# Substitutions in a nanobody against ClpS

The nanobody studied here covers a mostly helical surface of the Clp protease adaptor ClpS from Cytophagia, where hydrophobic side chains lie among acidic ones and beside a short loop. All structures and outcomes below are model predictions, and none has been checked by experiment.

Target sequence, possibly a single domain: MRLSYKEQESVDVLEEVVEEDLCDLVVFNDDVNTFEHVINILMKVCKHSAEQAEQCTLLIHYKGKCTVKHGSFTELRPMCESILDAGITATVM

Starting nanobody: QVQLQESGGGLVQPGGSLRLSCAASGTGASLDYMGWYRQAPGKERELVASIVGSGLTIYAESVEGRFTISRDNVKNTLYLQMNSLKPEDTAMYYCRDENTYSWGQGTQVTVSS

This is the structural model for those sequences.
């Protein structure tokens, strides 16, 4: 975690050891994406098994959203961007 | 083009049972991603149950333990077994193909003493 470089000079060594805060990659339901498309994107981008992607797709549809991956912001951001590029609503939170 | 036709609705007393059927046909017909929905007068259409390719299912809380979604891939037919029916279950019931967004015409279920 880096707050700002100006404010963190004395902490630089410690921050290289400290992991970033864990974030959630969340996918939201919409009315345009088929189950098959969502499942394929989750398998490709988040490396879900078919069963995991199906479970998340059901939760997205029924509950409106599902956390599909946990990780650092640095790990999750490119995954989120890939999901958004596929036309699926997602965010890192 | 997928075509869906529901049947099996009717009038039943509280505590009774019905089994709804949804026959799927047409080019690309598949039961891999299917759902049952219902709409009561004056209310929005709501999900009742859904099933995916692996057989994993999900149910609305109001029907869990009473309703069972299933399919027969040989007959290309989706089912909803409805047990312990309540007046609140009264609605038009629709099946839906979640890949093509095709709807059936609906079948009426009325639970009344």
């Amino acid at each position: 975690m880096r707050l700002s470089y100006k404010e963190q000079e004395s902490v630089d060594v410690l921050e290289e050891v400290v992991e970033e805060d864990l974030c959630d990659l969340v996918v939201f339901n919409d009315d345009v994406n088929t189950f098959e498309h969502v499942i394929n994107i989750l398998m490709k981008v988040c490396k879900h098994s078919a069963e995991q992607a199906e479970q998340c797709t059901l939760l997205i549809h029924y509950k409106g959203k599902c956390t599909v991956k946990h990780g650092s912001f640095t790990e999750l951001r490119p995954m989120c961007e890939s999901i958004l590029d596929a036309g699926i609503t997602a965010t890192v939170m | 083009q997928v075509q869906l036709q529901e049947s099996g609705g009717g009038l039943v007393q509280p505590g009774g049972s019905l089994r709804l059927s949804c026959a799927a046909s047409g080019t690309g017909a598949s039961l891999d991603y299917m759902g049952w929905y219902r709409q009561a007068p004056g209310k929005e259409r709501e999900l009742v149950a859904s099933i995916v390719g692996s057989g994993l299912t999900i149910y609305a809380e109001s029907v869990e333990g009473r309703f069972t979604i299933s399919r027969d891939n040989v007959k290309n037919t989706l089912y909803l077994q409805m047990n312990s029916l309540k007046p609140e279950d009264t609605a038009m019931y629709y099946c839906r193909d979640e890949n093509t967004y095709s709807w059936g015409q609906g079948t009426q279920v009325t639970v009344s003493s």

Residues are numbered sequentially along each chain, not by an antibody scheme. The covered surface includes the target's loop from Asp31 to Thr34, helical Phe35, Glu36 and Ile39, and a helical stretch bearing Glu54, Leu58, His61 and Tyr62. Each mutant is made from the best design so far and compared with it.

## 1. Ser54 to Ala

The binder's Ser54, in CDR2, hydrogen-bonds to target Glu54 through both side chain and backbone. What happens to predicted binding when it becomes Ala?

Result: Binding probably deteriorates. The model cannot place this mutant reliably. Ala lacks a hydroxyl to offer the carboxylate, which suggests that this polar link matters. Ser54 stays.

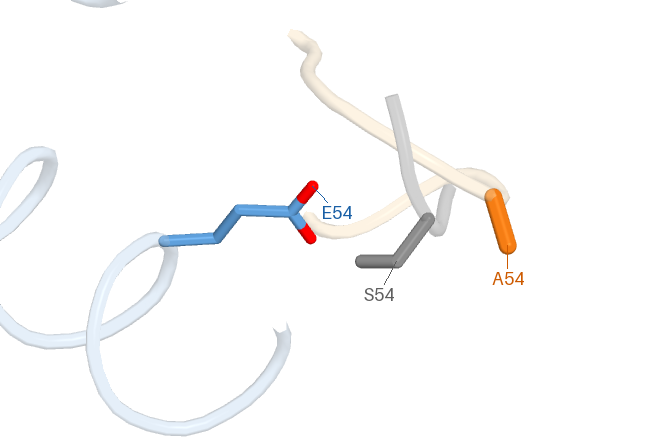
Ser54 to Ala beside target Glu54, with the old side chain gray, the new one orange and the target's residues blue. These views use one predicted model apiece and draw its polar contacts as dashes; the text follows the consensus of the predictions, so the two can differ.

## 2. Thr57 to Leu and Glu98 to Tyr

The binder's Thr57, in CDR2, grazes target Leu58, while Glu98, in CDR3, rests against target Phe35. What would you expect from Leu at 57 and Tyr at 98?

Result: Expect weaker binding, likely. No dependable complex emerges. A bulky ring may crowd the space beside Phe35, but either substitution could be responsible, and neither is kept.

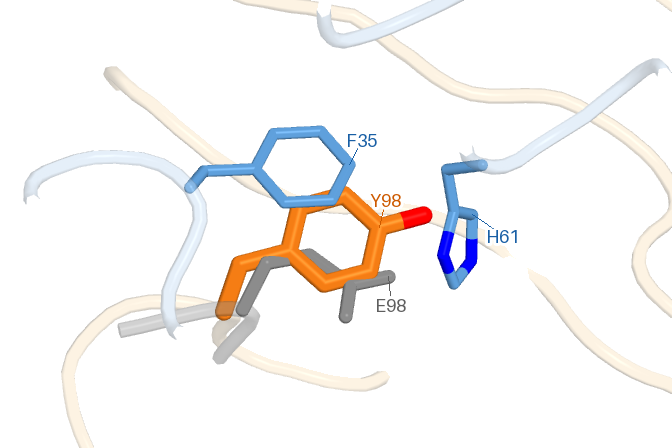
Glu98 to Tyr, with target Phe35 and His61.

## 3. Tyr33 to His and Ser50 to Asn

The binder's Tyr33, in CDR1, lies against target Phe35, Glu36 and Ile39; Ser50, in CDR2, only brushes target Phe35 and Leu58. Does His at 33 with Asn at 50 weaken or strengthen the grip?

Result: Neither; the predicted grip is essentially unchanged. His33 retains Phe35 and Ile39, and Asn50 sits closer to Phe35 and Leu58, but the binder's Ala60 loses target Tyr62. Gains and losses may cancel. The starting design remains the best so far.

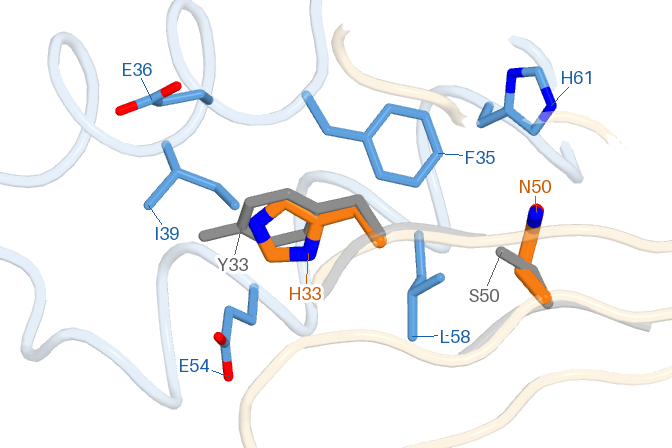
Tyr33 to His and Ser50 to Asn, with target Phe35, Glu36, Ile39 and Leu58.

## 4. Tyr33 to Ile and Tyr101 to Thr

The binder's Tyr33 covers target Phe35, Glu36 and Ile39. Its Tyr101, in CDR3, touches target Val32 and hydrogen-bonds to the backbone of target Asn33. Do Ile at 33 and Thr at 101 make a better or a worse binder?

Result: A worse binder, by prediction, with no settled position on the target. Replacing both rings with shorter, branched side chains may remove too much contact surface. Both are dropped.

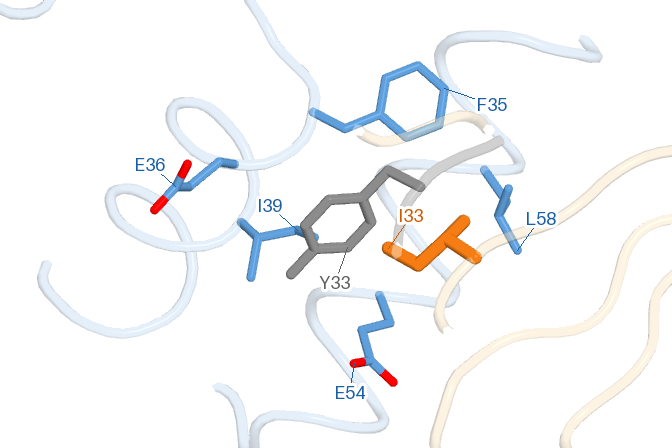
Tyr33 to Ile, with target Phe35, Glu36 and Ile39.

## 5. Tyr33 to Phe and Asn99 to Arg

The binder's Tyr33 touches target Phe35, Glu36 and Ile39, and Asn99, in CDR3, hydrogen-bonds to the side chain and backbone of that same Glu36. What happens with Phe at 33 and Arg at 99?

Result: Binding probably deteriorates, and the modelled placement is uncertain. Arg complements the charge of Glu36 but may be too long to bond as Asn does; the lost Tyr hydroxyl could also contribute. Neither is kept.

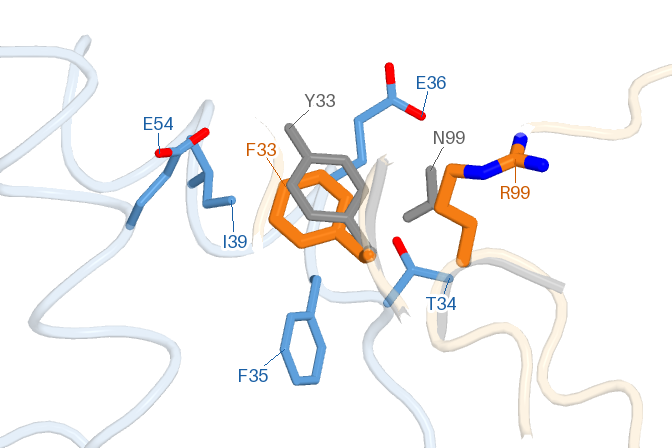
Tyr33 to Phe and Asn99 to Arg, laid onto the earlier design's pose, near target Thr34, Phe35 and Glu36.

## 6. Gly53 to Arg and Glu98 to Asn

The binder's Gly53, in CDR2, makes only glancing contact with target Glu54, and Glu98 leans on target Phe35. What would you expect from Arg at 53 and Asn at 98?

Result: Expect stronger binding, probably. Asn98 keeps the Phe35 contact and adds a hydrogen bond between their backbones. Arg53 lightly touches target Glu36 and Glu54, and the binder's Glu61 gains a salt bridge to target Lys63. Both substitutions make the binder more positive, which plausibly suits this acidic surface, though their shares cannot be separated here. This becomes the best design so far.

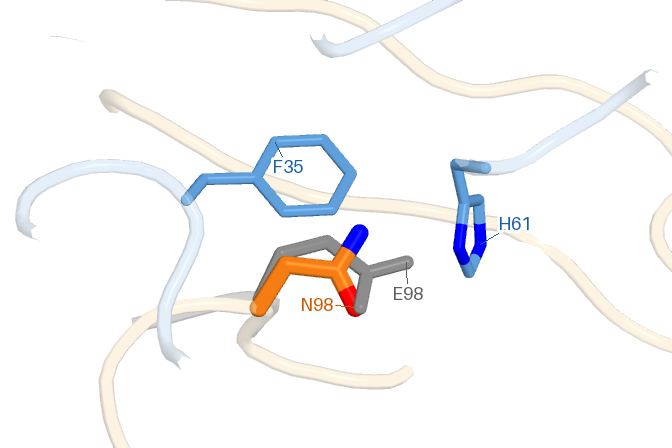
Glu98 to Asn, with target Phe35 and His61.

## 7. Ser50 to Thr and Ile58 to Val

The binder's Ser50 skims target Phe35 and Leu58, while its Ile58, in CDR2, nestles against target Leu58, Leu59 and Tyr62. Does Thr at 50 with Val at 58 weaken or strengthen the grip?

Result: It is predicted to weaken it. Val58 no longer reaches Leu59, Thr50 only grazes Leu58 and target His61, and the binder's Ala60 loses Tyr62. A less complete hydrophobic fit is a plausible cause, though neither substitution is isolated. Both are discarded.

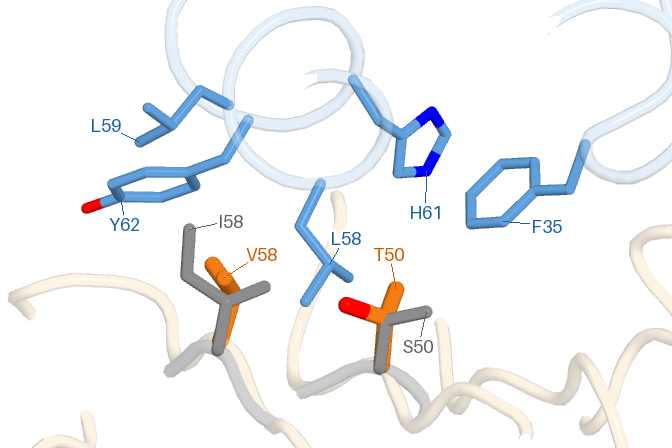
Ile58 to Val and Ser50 to Thr, with target Phe35, Leu58, Leu59, His61 and Tyr62.

## 8. Ile58 to Met and Asn98 to Ser

The binder's Ile58 meets target Leu58, Leu59 and Tyr62, and Asn98 lies against target Phe35, bonded backbone to backbone. Do Met at 58 and Ser at 98 make a better or a worse binder?

Result: A much worse binder, in the model, which finds no trustworthy arrangement. Flexible Met may fit less snugly than Ile, and Ser may cover too little of Phe35. Neither is carried forward.

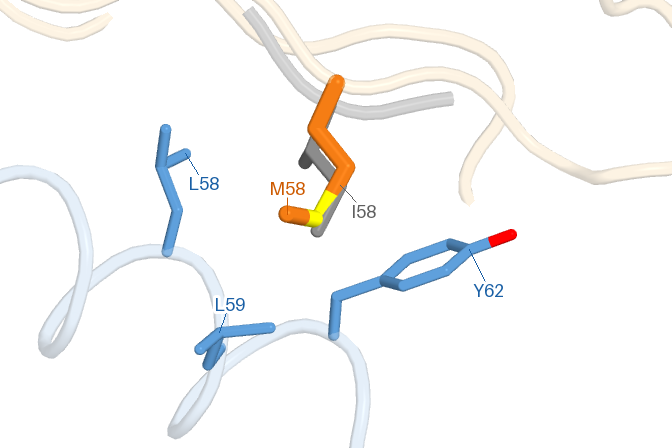
Ile58 to Met, with target Leu58, Leu59 and Tyr62.

## 9. Arg53 to Trp

The binder's Arg53 sits just within reach of target Glu36 and Glu54. What happens when it becomes Trp?

Result: Binding probably deteriorates sharply, and the mutant cannot be placed with confidence. Trp removes a positive charge and puts a large, rigid ring near the carboxylates, so both charge and bulk may be involved. Arg53 stays.

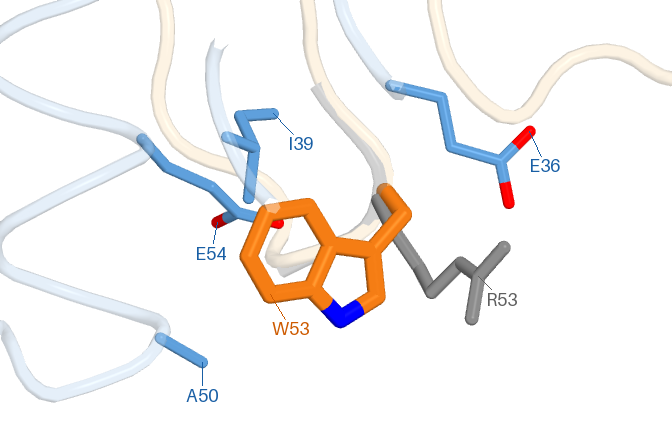
Arg53 to Trp, laid onto the earlier design's pose, with target Glu36, Ile39, Ala50 and Glu54.

## 10. Val52 to Phe

The binder's Val52, in CDR2, is tucked among target Phe35, Glu54 and Leu58. What would you expect from Phe here?

Result: Expect far weaker binding, likely. The prediction yields no reliable complex. Val apparently fills this space already, so a ring could force the surfaces apart. Val52 is retained.

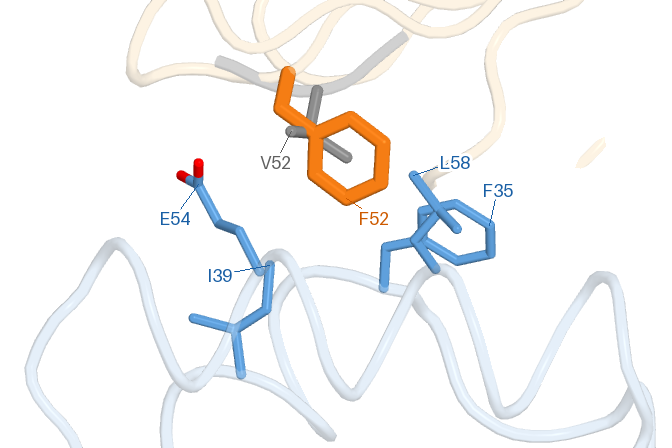
Val52 to Phe, with target Phe35, Ile39, Glu54 and Leu58.

## 11. Tyr33 to His

In the best design so far, the binder's Tyr33 rests on target Phe35 and Ile39. Does His, this time on its own, weaken or strengthen the grip?

Result: It is predicted to strengthen it. His33 keeps Phe35, gives up Ile39 and hydrogen-bonds to target Glu36, whose side chain loses its bond to the binder's Asn99. The binder's Leu56 also gains contact with target Glu51. A compact ring that can donate a hydrogen bond seems to suit this mixed aromatic and acidic spot, at least in this design. His33 is carried forward.

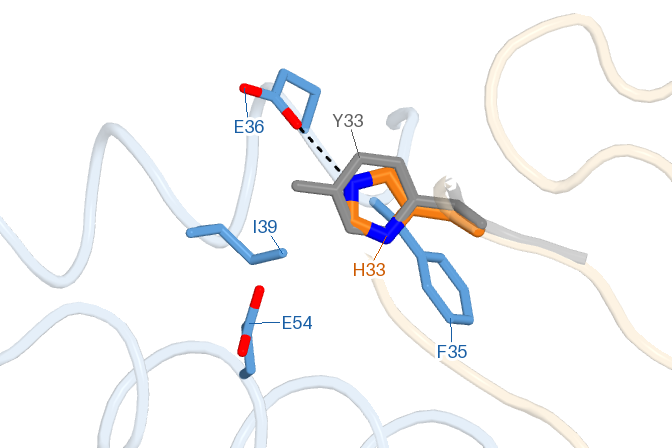
Tyr33 to His, with target Phe35, Glu36, Ile39 and Glu54.

## 12. Ile58 to Tyr and Asn99 to His

The binder's Ile58 touches target Leu58, Leu59 and Tyr62, while Asn99 hydrogen-bonds to the backbone of target Phe35 and Glu36. Do Tyr at 58 and His at 99 make a better or a worse binder?

Result: A far worse binder is predicted, with no convincing placement. Tyr may overfill the hydrophobic patch, or His may fail to reach the backbone as Asn does. Both are set aside.

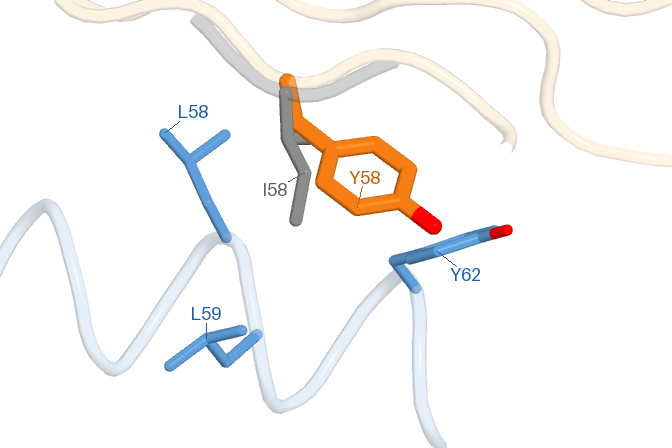
Ile58 to Tyr, laid onto the earlier design's pose, with target Leu58, Leu59 and Tyr62.

## 13. Arg96 to Pro

The binder's Arg96, at the base of CDR3, hydrogen-bonds to target His61. What happens when it becomes Pro?

Result: Binding probably deteriorates greatly, and the modelled complex is unreliable. Pro cannot supply that bond, removes a positive charge and may distort the strand leading into CDR3. Arg96 stays.

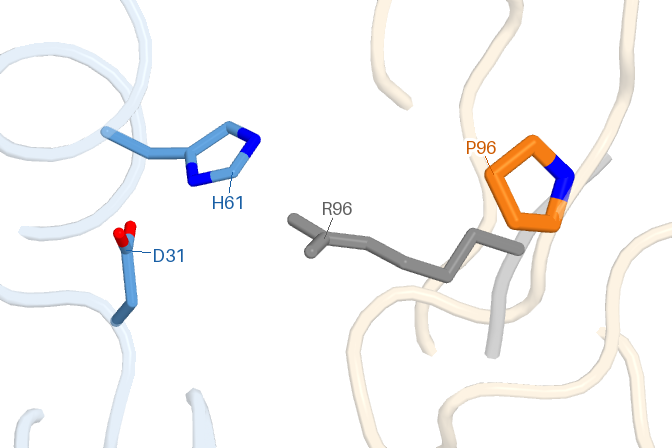
Arg96 to Pro, with target Asp31 and His61.

## 14. Tyr101 to Leu

The binder's Tyr101 spreads over target Asp31, Val32 and Asn33, hydrogen-bonding to the backbone of the last. What would you expect from Leu?

Result: Expect stronger binding, probably. Leu101 sits against target Val32 and Thr34. The bond to Asn33 disappears, as does the bond from the binder's Asn99 to the target's Phe35 backbone. The contacts alone do not explain the gain, though Leu may fit the loop's nonpolar groups better. This is the new best design so far.

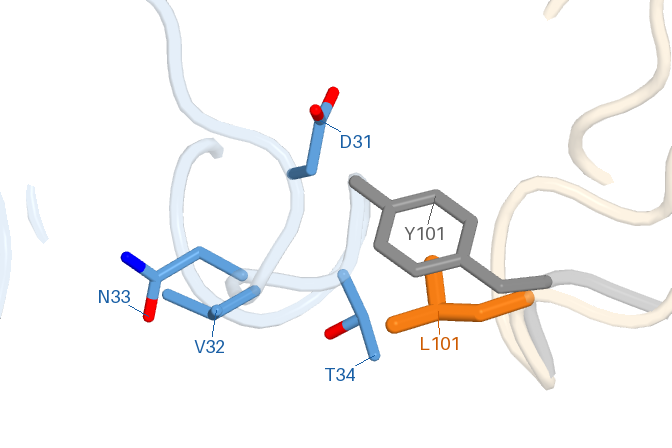
Tyr101 to Leu, with target Asp31, Val32, Asn33 and Thr34.

## 15. Asn98 to Tyr

The binder's Asn98 touches target Phe35, and their backbones share a hydrogen bond. Does Tyr weaken or strengthen the grip?

Result: It weakens the predicted grip considerably. Tyr98 keeps those interactions and reaches target His61, while the binder's His33 gains target Ile39. However, the binder's Leu47, Ile58 and Ala60 lose target His61, Leu59 and Tyr62, respectively. The ring seems to pry that side of the interface loose. Asn98 remains.

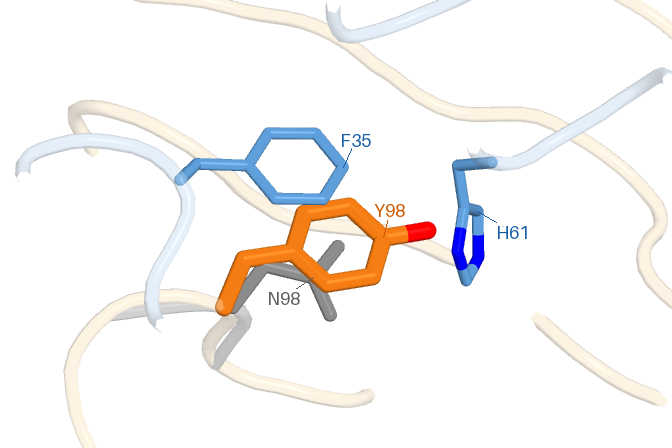
Asn98 to Tyr, with target Phe35 and His61.

## 16. His33 to Tyr

The binder's His33 lies on target Phe35 and hydrogen-bonds to target Glu36. With Leu101 now present, does restoring Tyr make a better or a worse binder?

Result: Neither; predicted binding stays comparable. Tyr33 touches Phe35 and target Ile39, and the binder's Asn99 resumes bonding to the Glu36 side chain. The arrangements appear to compensate for each other, so the advantage of His seems to depend on the surrounding design. His33 is kept.

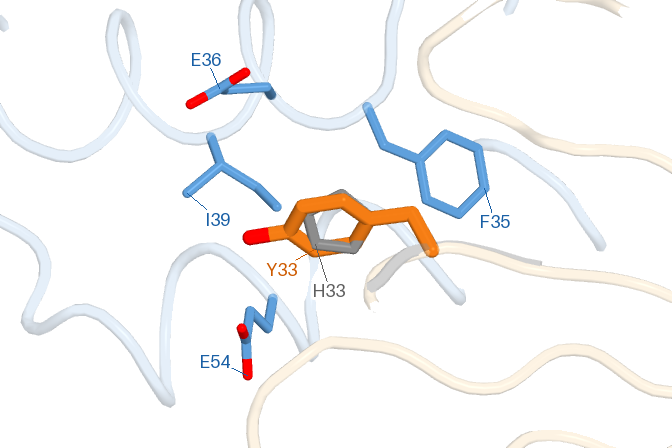
His33 to Tyr, with target Phe35, Glu36, Ile39 and Glu54.

## 17. Asn98 to Glu

The binder's Asn98 holds target Phe35 through close contact and a backbone hydrogen bond. What happens when the original Glu returns?

Result: Binding probably deteriorates steeply. Glu98 preserves both interactions, although the binder's Leu101 loses target Val32. The contacts account for little of the drop; a negative charge facing an acidic target is a plausible cause. This single substitution supports a real contribution from Asn98, which stays.

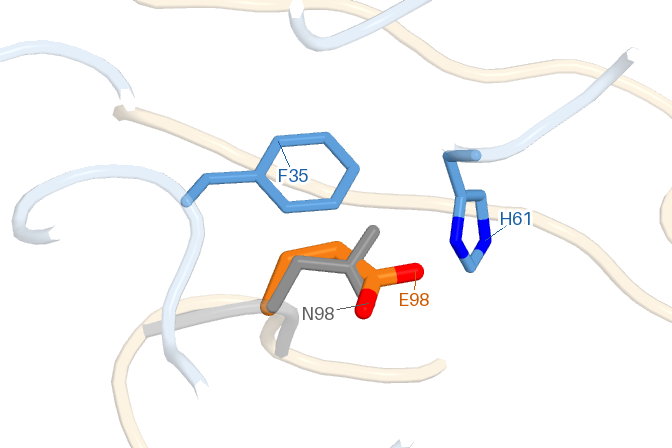
Asn98 to Glu, with target Phe35 and His61.

## What this target wants from a binder

The best design overall is mutant 14, which carries Tyr33 to His, Gly53 to Arg, Glu98 to Asn and Tyr101 to Leu. It has a confidently modelled interface and is predicted to bind far better than the starting nanobody.

Its sequence: QVQLQESGGGLVQPGGSLRLSCAASGTGASLDHMGWYRQAPGKERELVASIVRSGLTIYAESVEGRFTISRDNVKNTLYLQMNSLKPEDTAMYYCRDNNTLSWGQGTQVTVSS

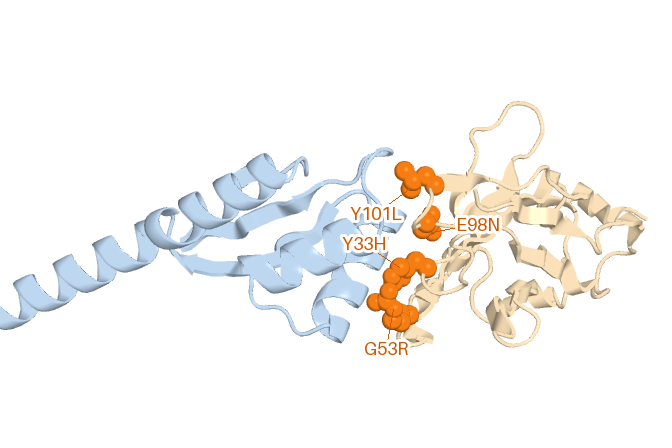
The whole final complex, with the target pale blue, the binder pale orange and the side chains that differ from the start as orange spheres.

Around target Phe35, the predictions favor a close fit: compact, hydrophobic Val at binder position 52, neutral Asn at 98, and His or Tyr at 33. For the target's acidic residues they favor hydrogen-bond donors and positive charge. The binder's Ser54 bonds to target Glu54, Asn99 bonds to the backbone of target Glu36, and in the final model Arg53 forms a salt bridge with that glutamate.

At the edges, the predictions favor the binder's Leu101 against target Val32 and Thr34, and its Ile58 against target Leu58, Leu59 and Tyr62. The binder's framework residues Tyr37, Leu47, Ala60 and Glu61, never varied here, hold target His61 and Tyr62. The case for Ile58 and Asn99 is less certain, since they are only replaced alongside other residues.

The predictions argue against large rings at binder positions 52, 53 and 98, a negative charge at 98, Pro in place of Arg96, and loss of the hydroxyl at 54.